Target, a co-chaperone HscB homolog from Pseudomonadota: MTKNHFTLFGLSPAFNIDVATLEKNYRVLQSASHPDRFVSATPAEKLQSMQLSTLANEAYQVLKKPSSRAKYILAQQGIDATQETNTSMPVEFLMQQMEWREALDDFKTEKNIASLENLETEMQQEAQSLTNELTTLIDDKNDLVAATETTRKLIFIDKVCIDINKAIELLEN

Starting nanobody (VHH): QVQLQESGGGLVQAGGSLRLSCAVSGITFSKYIMYWYRQAPGKQRELVAIIIGEDITIYADSAKGRFTISRDNTKNTVYLQMDNLKPEDTAVYYCNARRNSDEYWGQGTQVTVSS

The site is mostly helical. The binder's framework lies against target Leu8, Gly10 and the Thr21–Leu29 stretch. CDR2 covers target Ala32, Arg37 and the Glu45–Leu52 helix, CDR1 meets target Gln48, and CDR3 reaches target Thr7 and Leu8. Numbering runs sequentially along each chain, not by an antibody scheme.

Every structure and binding verdict here is computed, not measured. Each step mutates the current lead, initially the starting nanobody, and is compared with it.

## Step 1

Ile58→Asn + Arg98→Met scores far below the current lead. No reliable complex emerges, so only the old contacts offer clues. In CDR2, Ile58 rests against target Ala32 and Arg37, a contact that polar Asn may suit poorly. In CDR3, Arg98 touches target Leu8 and hydrogen-bonds to the target Thr7 backbone, which Met's side chain cannot reproduce.

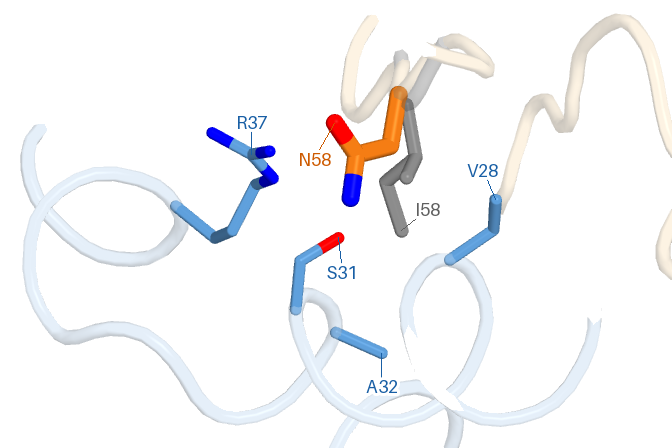
Ile58→Asn overlaid on the earlier pose near target Ala32 and Arg37, with the old side chain gray, the new one orange and target residues blue. Throughout, dashed lines are the polar contacts of just the one model drawn; the text follows the consensus of the predictions, so the two can differ.

## Step 2

Ile33→Pro + Asp55→Glu leaves computed binding about level. Pro33 in CDR1 keeps the contact with target Gln48. In CDR2, Glu55 touches target Ser40, Ala41 and Glu45, but lacks the backbone hydrogen bond that Asp55 makes to Glu45. Binder Ile56 adds target Ser49. Gains and losses may cancel, and the lead stays.

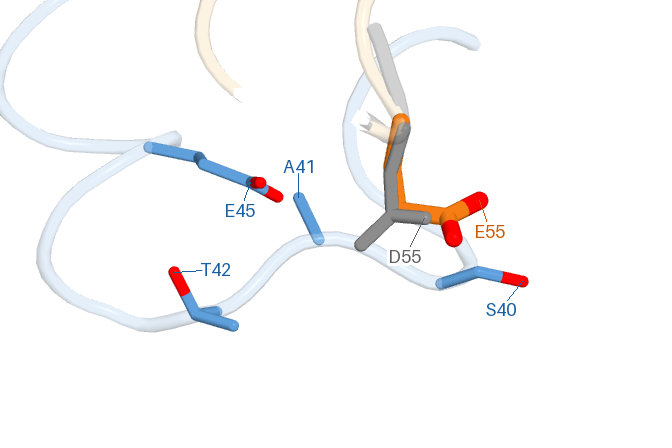
Asp55→Glu beside target Ser40, Ala41 and Glu45.

## Step 3

Ile50→Pro + Ile52→Val + Gly53→Lys is predicted to bind much more weakly, and its placement is uncertain. All three lie in CDR2, where Ile50 contacts target Leu52, Ile52 contacts target Gln48 and Ser49, and Gly53 skims the same helix. Proline removes a backbone NH, valine shortens the reach and lysine adds bulk, so any could disturb the fit.

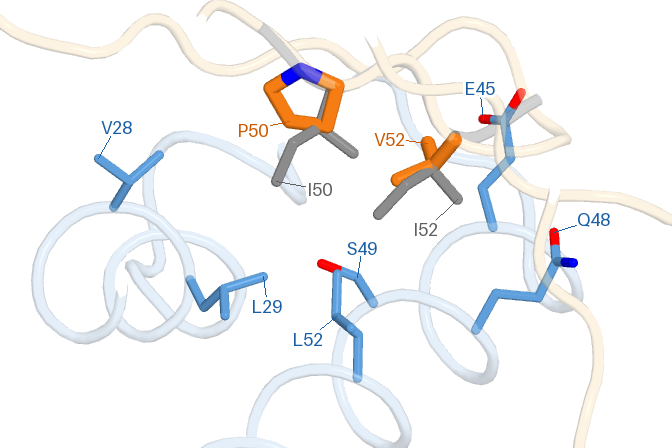
Ile52→Val and Ile50→Pro overlaid on the earlier pose, near target Gln48, Ser49 and Leu52.

## Step 4

With Ile52→Lys + Ile56→Arg, computed binding goes down sharply and no dependable pose remains. Ile52 lies against target Gln48 and Ser49, and Ile56 against target Arg37, Ala41 and Glu45. Although that glutamate offers a negative charge, long cations probably replace this compact hydrophobic packing poorly, especially beside Arg37.

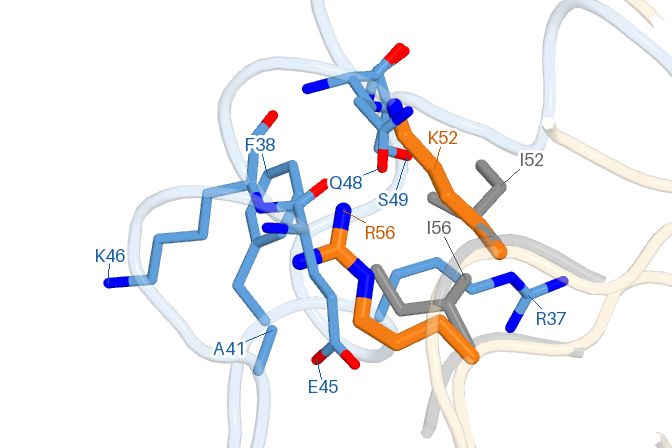
Ile52→Lys and Ile56→Arg overlaid on the earlier pose, among target Arg37, Glu45 and Gln48.

## Step 5

Lys31→Tyr + Arg98→Ile also scores far below the lead, without a trustworthy complex. Lys31 in CDR1 bonds to target Gln48 through its backbone, which Tyr could in principle preserve. Ile98 cannot make arginine's side-chain bond to target Thr7, making it the likelier suspect, though the two are not separated.

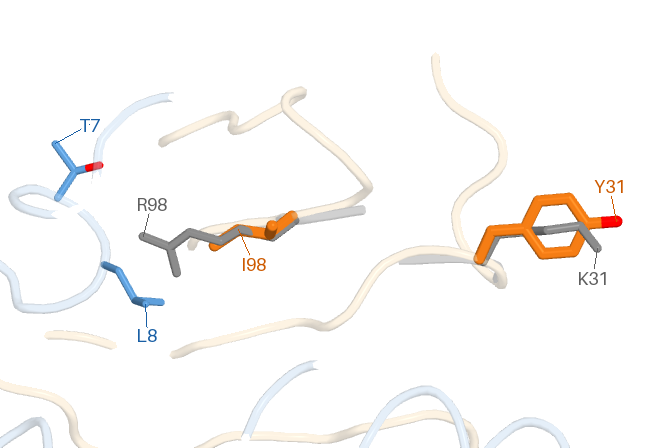
Arg98→Ile and Lys31→Tyr overlaid on the earlier pose, with target Thr7 and Leu8.

## Step 6

Asp55→Gly + Ile58→Val + Ser101→Thr is predicted to bind more tightly and becomes the current lead. Gly55 keeps the backbone bond to target Glu45 while removing a negative charge beside it. Val58 stays on target Ala32, trading Arg37 for Val28 and Ser31. In CDR3, Thr101 settles against target Lys3, which Ser only grazes, and binder Ile50 gains target Leu29. Charge relief and better packing are both plausible, but the credit cannot be divided.

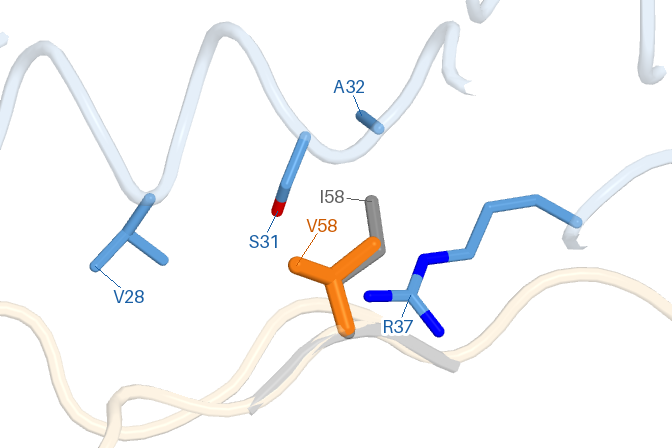
Ile58→Val among target Val28, Ser31, Ala32 and Arg37.

## Step 7

Ile33→Asn + Arg98→Leu sends computed binding far down, leaving the pose unresolved. Asn puts a polar amide where Ile33 leans on target Gln48. Leu98 could in principle touch target Leu8, but has no side-chain donor for target Thr7. Either change could matter.

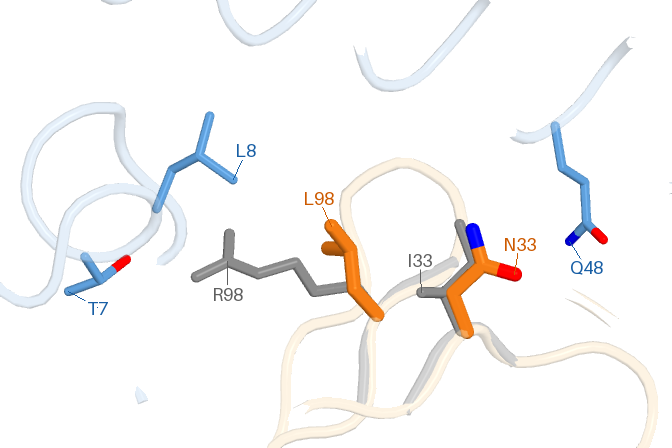
Arg98→Leu and Ile33→Asn overlaid on the earlier pose, near target Thr7, Leu8 and Gln48.

## Step 8

Ile50→Val + Gly55→Asn scores about the same as the lead, which is retained. Neutral Asn55 keeps the backbone bond to target Glu45 and adds another hydrogen bond to it. However, the shorter Val50 only brushes target Leu29 and Leu52, and binder Arg45 loses its backbone bond to target Asn25. These effects may offset each other.

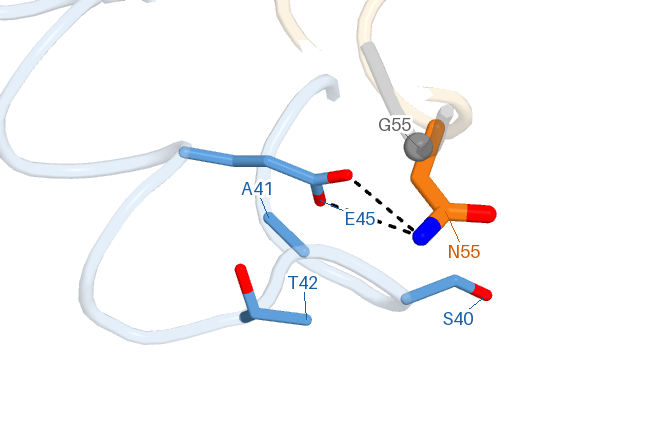
Gly55→Asn beside target Ala41 and Glu45.

## Step 9

Ile52→Met + Glu54→Leu + Ile56→Glu is predicted to bind far more weakly, and the model cannot place it reliably. Ile56 sits among target Arg37, Phe38, Ala41 and Glu45, so Glu would bring a carboxylate against nonpolar surface and another acid. Met52 changes the shape facing target Gln48 and Ser49. Glu54 bonds to target Glu45 through its backbone, so the effect of Leu is less clear.

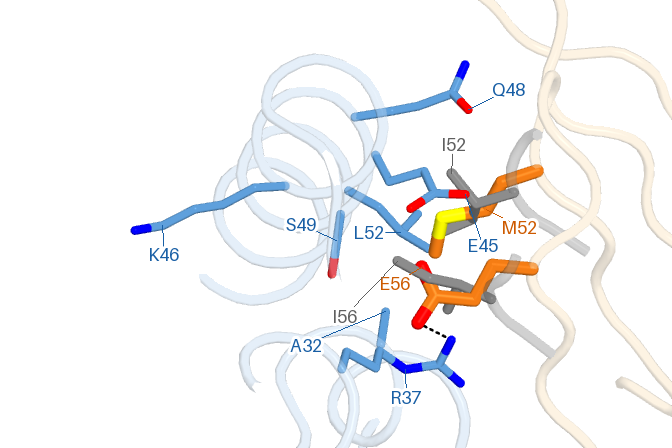
Ile56→Glu and Ile52→Met near target Arg37, Glu45, Gln48 and Ser49.

## Step 10

For Gly55→Arg + Val58→Glu + Arg98→Lys, computed binding drops steeply and no convincing complex forms. Glu58 would put charge on the small, largely nonpolar patch of target Val28, Ser31 and Ala32. Arg55 adds bulk beside target Glu45, while Lys98 keeps the positive charge near target Thr7 and Leu8 but loses the guanidinium group. The cause cannot be isolated.

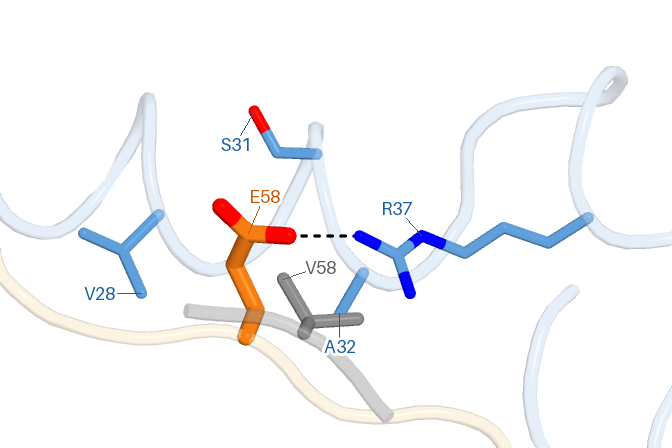
Val58→Glu facing target Val28, Ser31 and Ala32.

## Step 11

Tyr35→Phe + Thr101→Trp scores above the lead and replaces it. Tyr35 in CDR1 makes only glancing contact with target Leu29 and Leu52, whereas Phe, lacking the hydroxyl, sits against Leu52. Trp101 keeps target Lys3 and extends its broad ring to His5 and Leu55. Binder Glu46 also gains contact with target Lys24, and Val58 with target Arg37. Wider hydrophobic coverage probably helps, though neither mutation is tested alone.

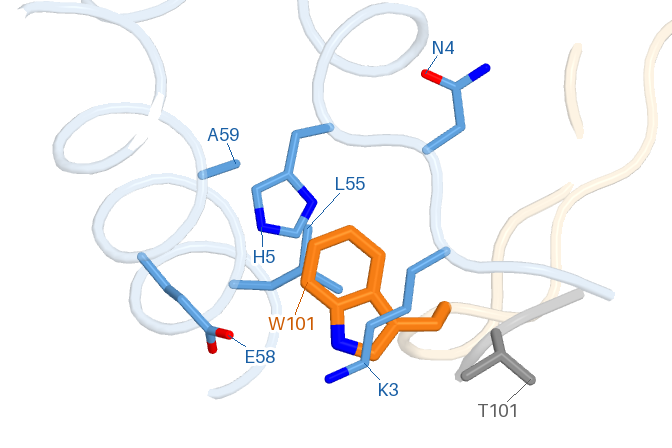
Thr101→Trp beside target Lys3, His5 and Leu55.

## Step 12

Ile33→Thr + Arg98→Lys is predicted to bind much more weakly. The smaller, polar Thr33 gives up Ile's contacts with target Gln48 and Leu52. Lys98 touches target Leu8, as Arg does in the current lead. A few contacts appear elsewhere, but the framework loosens: binder Arg45 loses its backbone bond to target Gly10, and binder Gln44 and Glu46 lose packing against target Thr21 and Lys24, respectively.

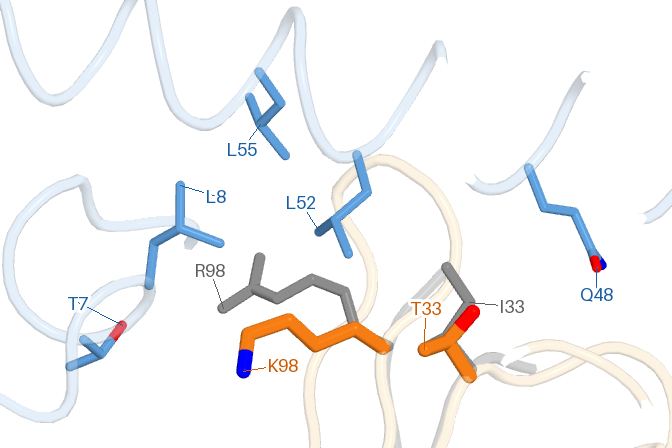
Arg98→Lys and Ile33→Thr with target Leu8, Gln48 and Leu52.

## Step 13

Tyr32→Trp + Glu103→Arg falls far below the lead in computed binding. Local contacts explain little: CDR1 position 32 loses only a marginal touch on target Gln48, and Arg103 in CDR3 still hydrogen-bonds to target Thr7. Farther away, binder Arg45 loses its bond to target Gly10 and binder Glu46 its salt bridge to target Lys24, suggesting that the framework seats less well.

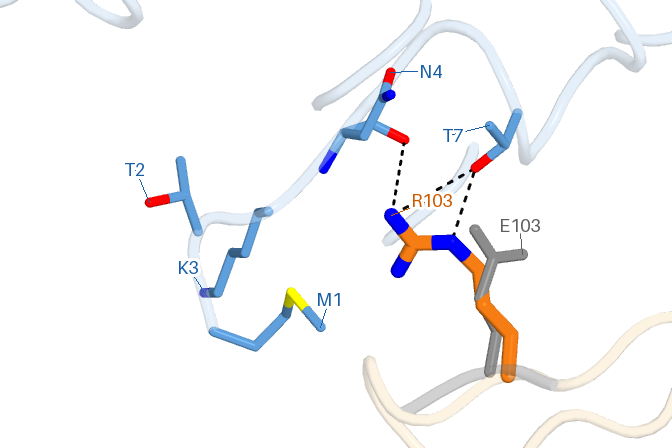
Glu103→Arg near target Lys3 and Thr7.

## Step 14

Ile50→Thr + Ile56→Val + Asn100→Ile scores far lower, with no well-defined binding mode. Thr50 brings a hydroxyl between target Leu29 and Leu52, and Val56 offers less surface to target Arg37, Phe38, Ala41 and Glu45. Thinner CDR2 packing is a reasonable explanation. Asn100 in CDR3 hardly reaches target Leu55, so the role of Ile there is unclear.

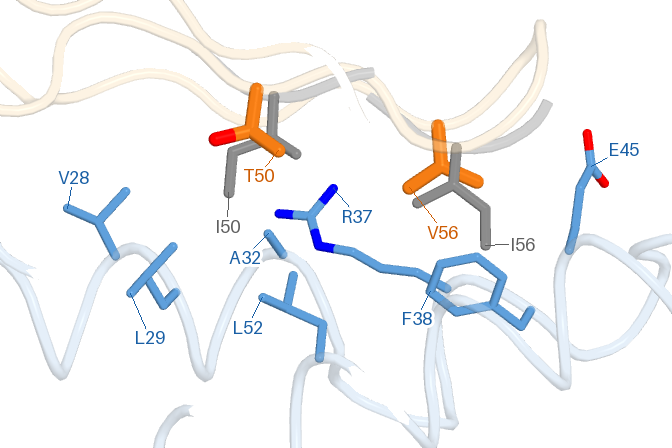
Ile56→Val and Ile50→Thr near target Leu29, Arg37, Phe38 and Leu52.

## Step 15

Computed binding goes down heavily with Tyr59→Trp + Arg98→Lys. Both sites look unchanged: CDR2 position 59 still skims target Val28, and position 98 still meets target Leu8. Binder Phe35 gains target Leu29, but Arg45, Ile50 and Val58 lose their respective links to target Gly10, Leu52 and Val28. The Gly10 bond also disappears with Lys98 in step 12, hinting that arginine helps position the binder.

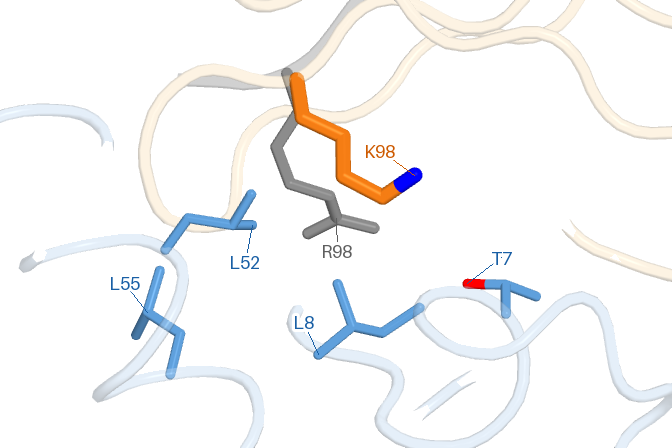
Arg98→Lys near target Thr7 and Leu8.

## Step 16

Phe35→Ala + Glu54→Asp + Thr57→Asn is predicted to bind more weakly. In CDR2, Asp54 and Asn57 preserve the backbone bonds to target Glu45 and Arg37. Ala35 is too short to reach target Leu52, binder Ile50 also loses that leucine, and the salt bridge to target Lys24 disappears. Removing the aromatic ring is the likeliest cause.

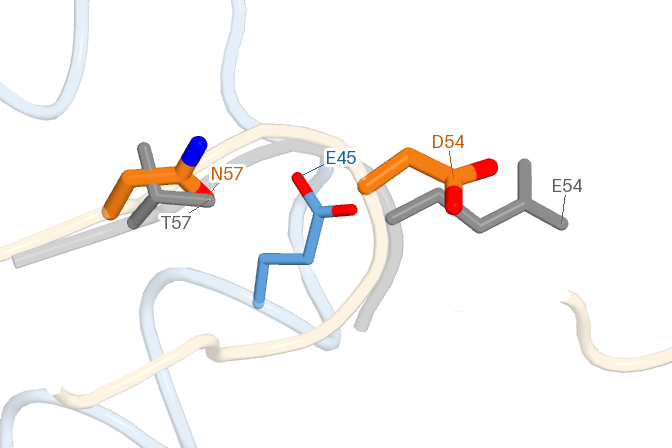
Glu54→Asp and Thr57→Asn, with target Glu45.

## Step 17

Gly53→Asn + Asn100→Asp + Trp101→Thr scores far below the lead and docks differently. Thr101 meets target Asp18 instead of tryptophan's Lys3, His5 and Leu55. Asp100 moves from the edge of target Leu55 to hydrogen-bond with Gly10 and Ser12, and Asn53 leaves the target Glu45 region to graze Lys3. These new contacts evidently do not make up for the old arrangement.

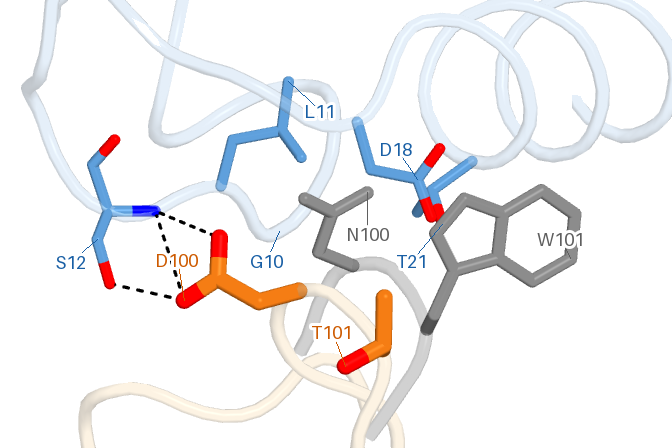
Trp101→Thr and Asn100→Asp near target Gly10, Ser12 and Asp18, with the old binder overlaid on the new pose.

## Step 18

With Ile50→Leu + Trp101→Phe + Asp102→Phe, computed binding goes down. Leu50 keeps target Leu52 but loses Leu29, and the smaller Phe101 keeps target Lys3 but loses His5 and Leu55. Phe102 in CDR3 improves on Asp's faint contact with target Met1, apparently too little to compensate. Shape and reach seem to matter beyond hydrophobicity.

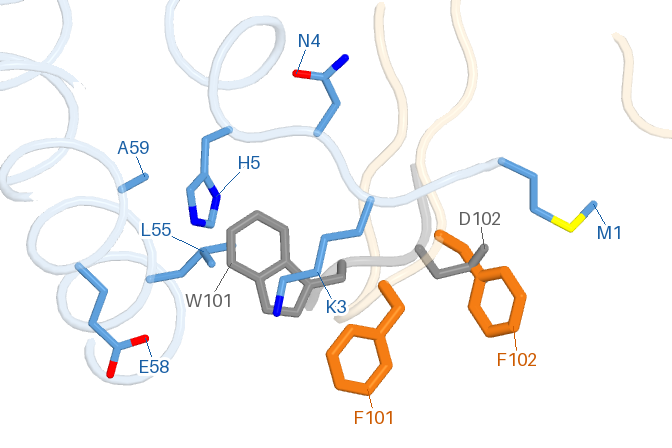
Trp101→Phe and Asp102→Phe near target Met1, Lys3, His5 and Leu55.

## The final design and its target

The best design comes from step 11 and carries Tyr35→Phe + Asp55→Gly + Ile58→Val + Ser101→Trp. It scores far above the start, with a confidently modelled interface.

Final sequence: QVQLQESGGGLVQAGGSLRLSCAVSGITFSKYIMFWYRQAPGKQRELVAIIIGEGITVYADSAKGRFTISRDNTKNTVYLQMDNLKPEDTAVYYCNARRNWDEYWGQGTQVTVSS

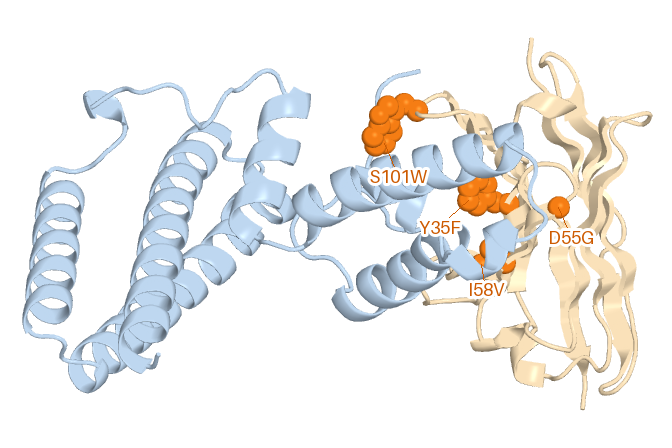
The final complex, with the target pale blue, the binder pale orange and side chains that differ from the start as orange spheres.

The predictions favor nonpolar binder side chains against the target's helices: Ile33, Phe35 and Ile50 around target Leu52, Ile52 against Gln48 and Ser49, Ile56 by Arg37 and Phe38, and Val58 on Val28 and Ala32. In CDR3 they favor a broad aromatic, Trp101, spanning target Lys3, His5 and Leu55. They also favor keeping binder Arg98 beside target Leu8, since every variant replacing it scores far lower, although each carries other mutations.

Polar anchors complete the modelled interface. The backbones of binder residues 54 and 55 bond to target Glu45, with neutral Gly or Asn suiting position 55, and binder Glu103 bonds to target Thr7. In the framework, Tyr37, Arg45 and Leu47 hold target Leu8, Gly10 and Asn25, while Glu46 pairs with target Lys24.

The predictions disfavor charged or polar replacements at binder positions 33, 50, 52, 56 and 58, shrinking the rings at 35 and 101, and changes that loosen the framework contacts. Because mutations always come in groups, these preferences are inferences for any single position.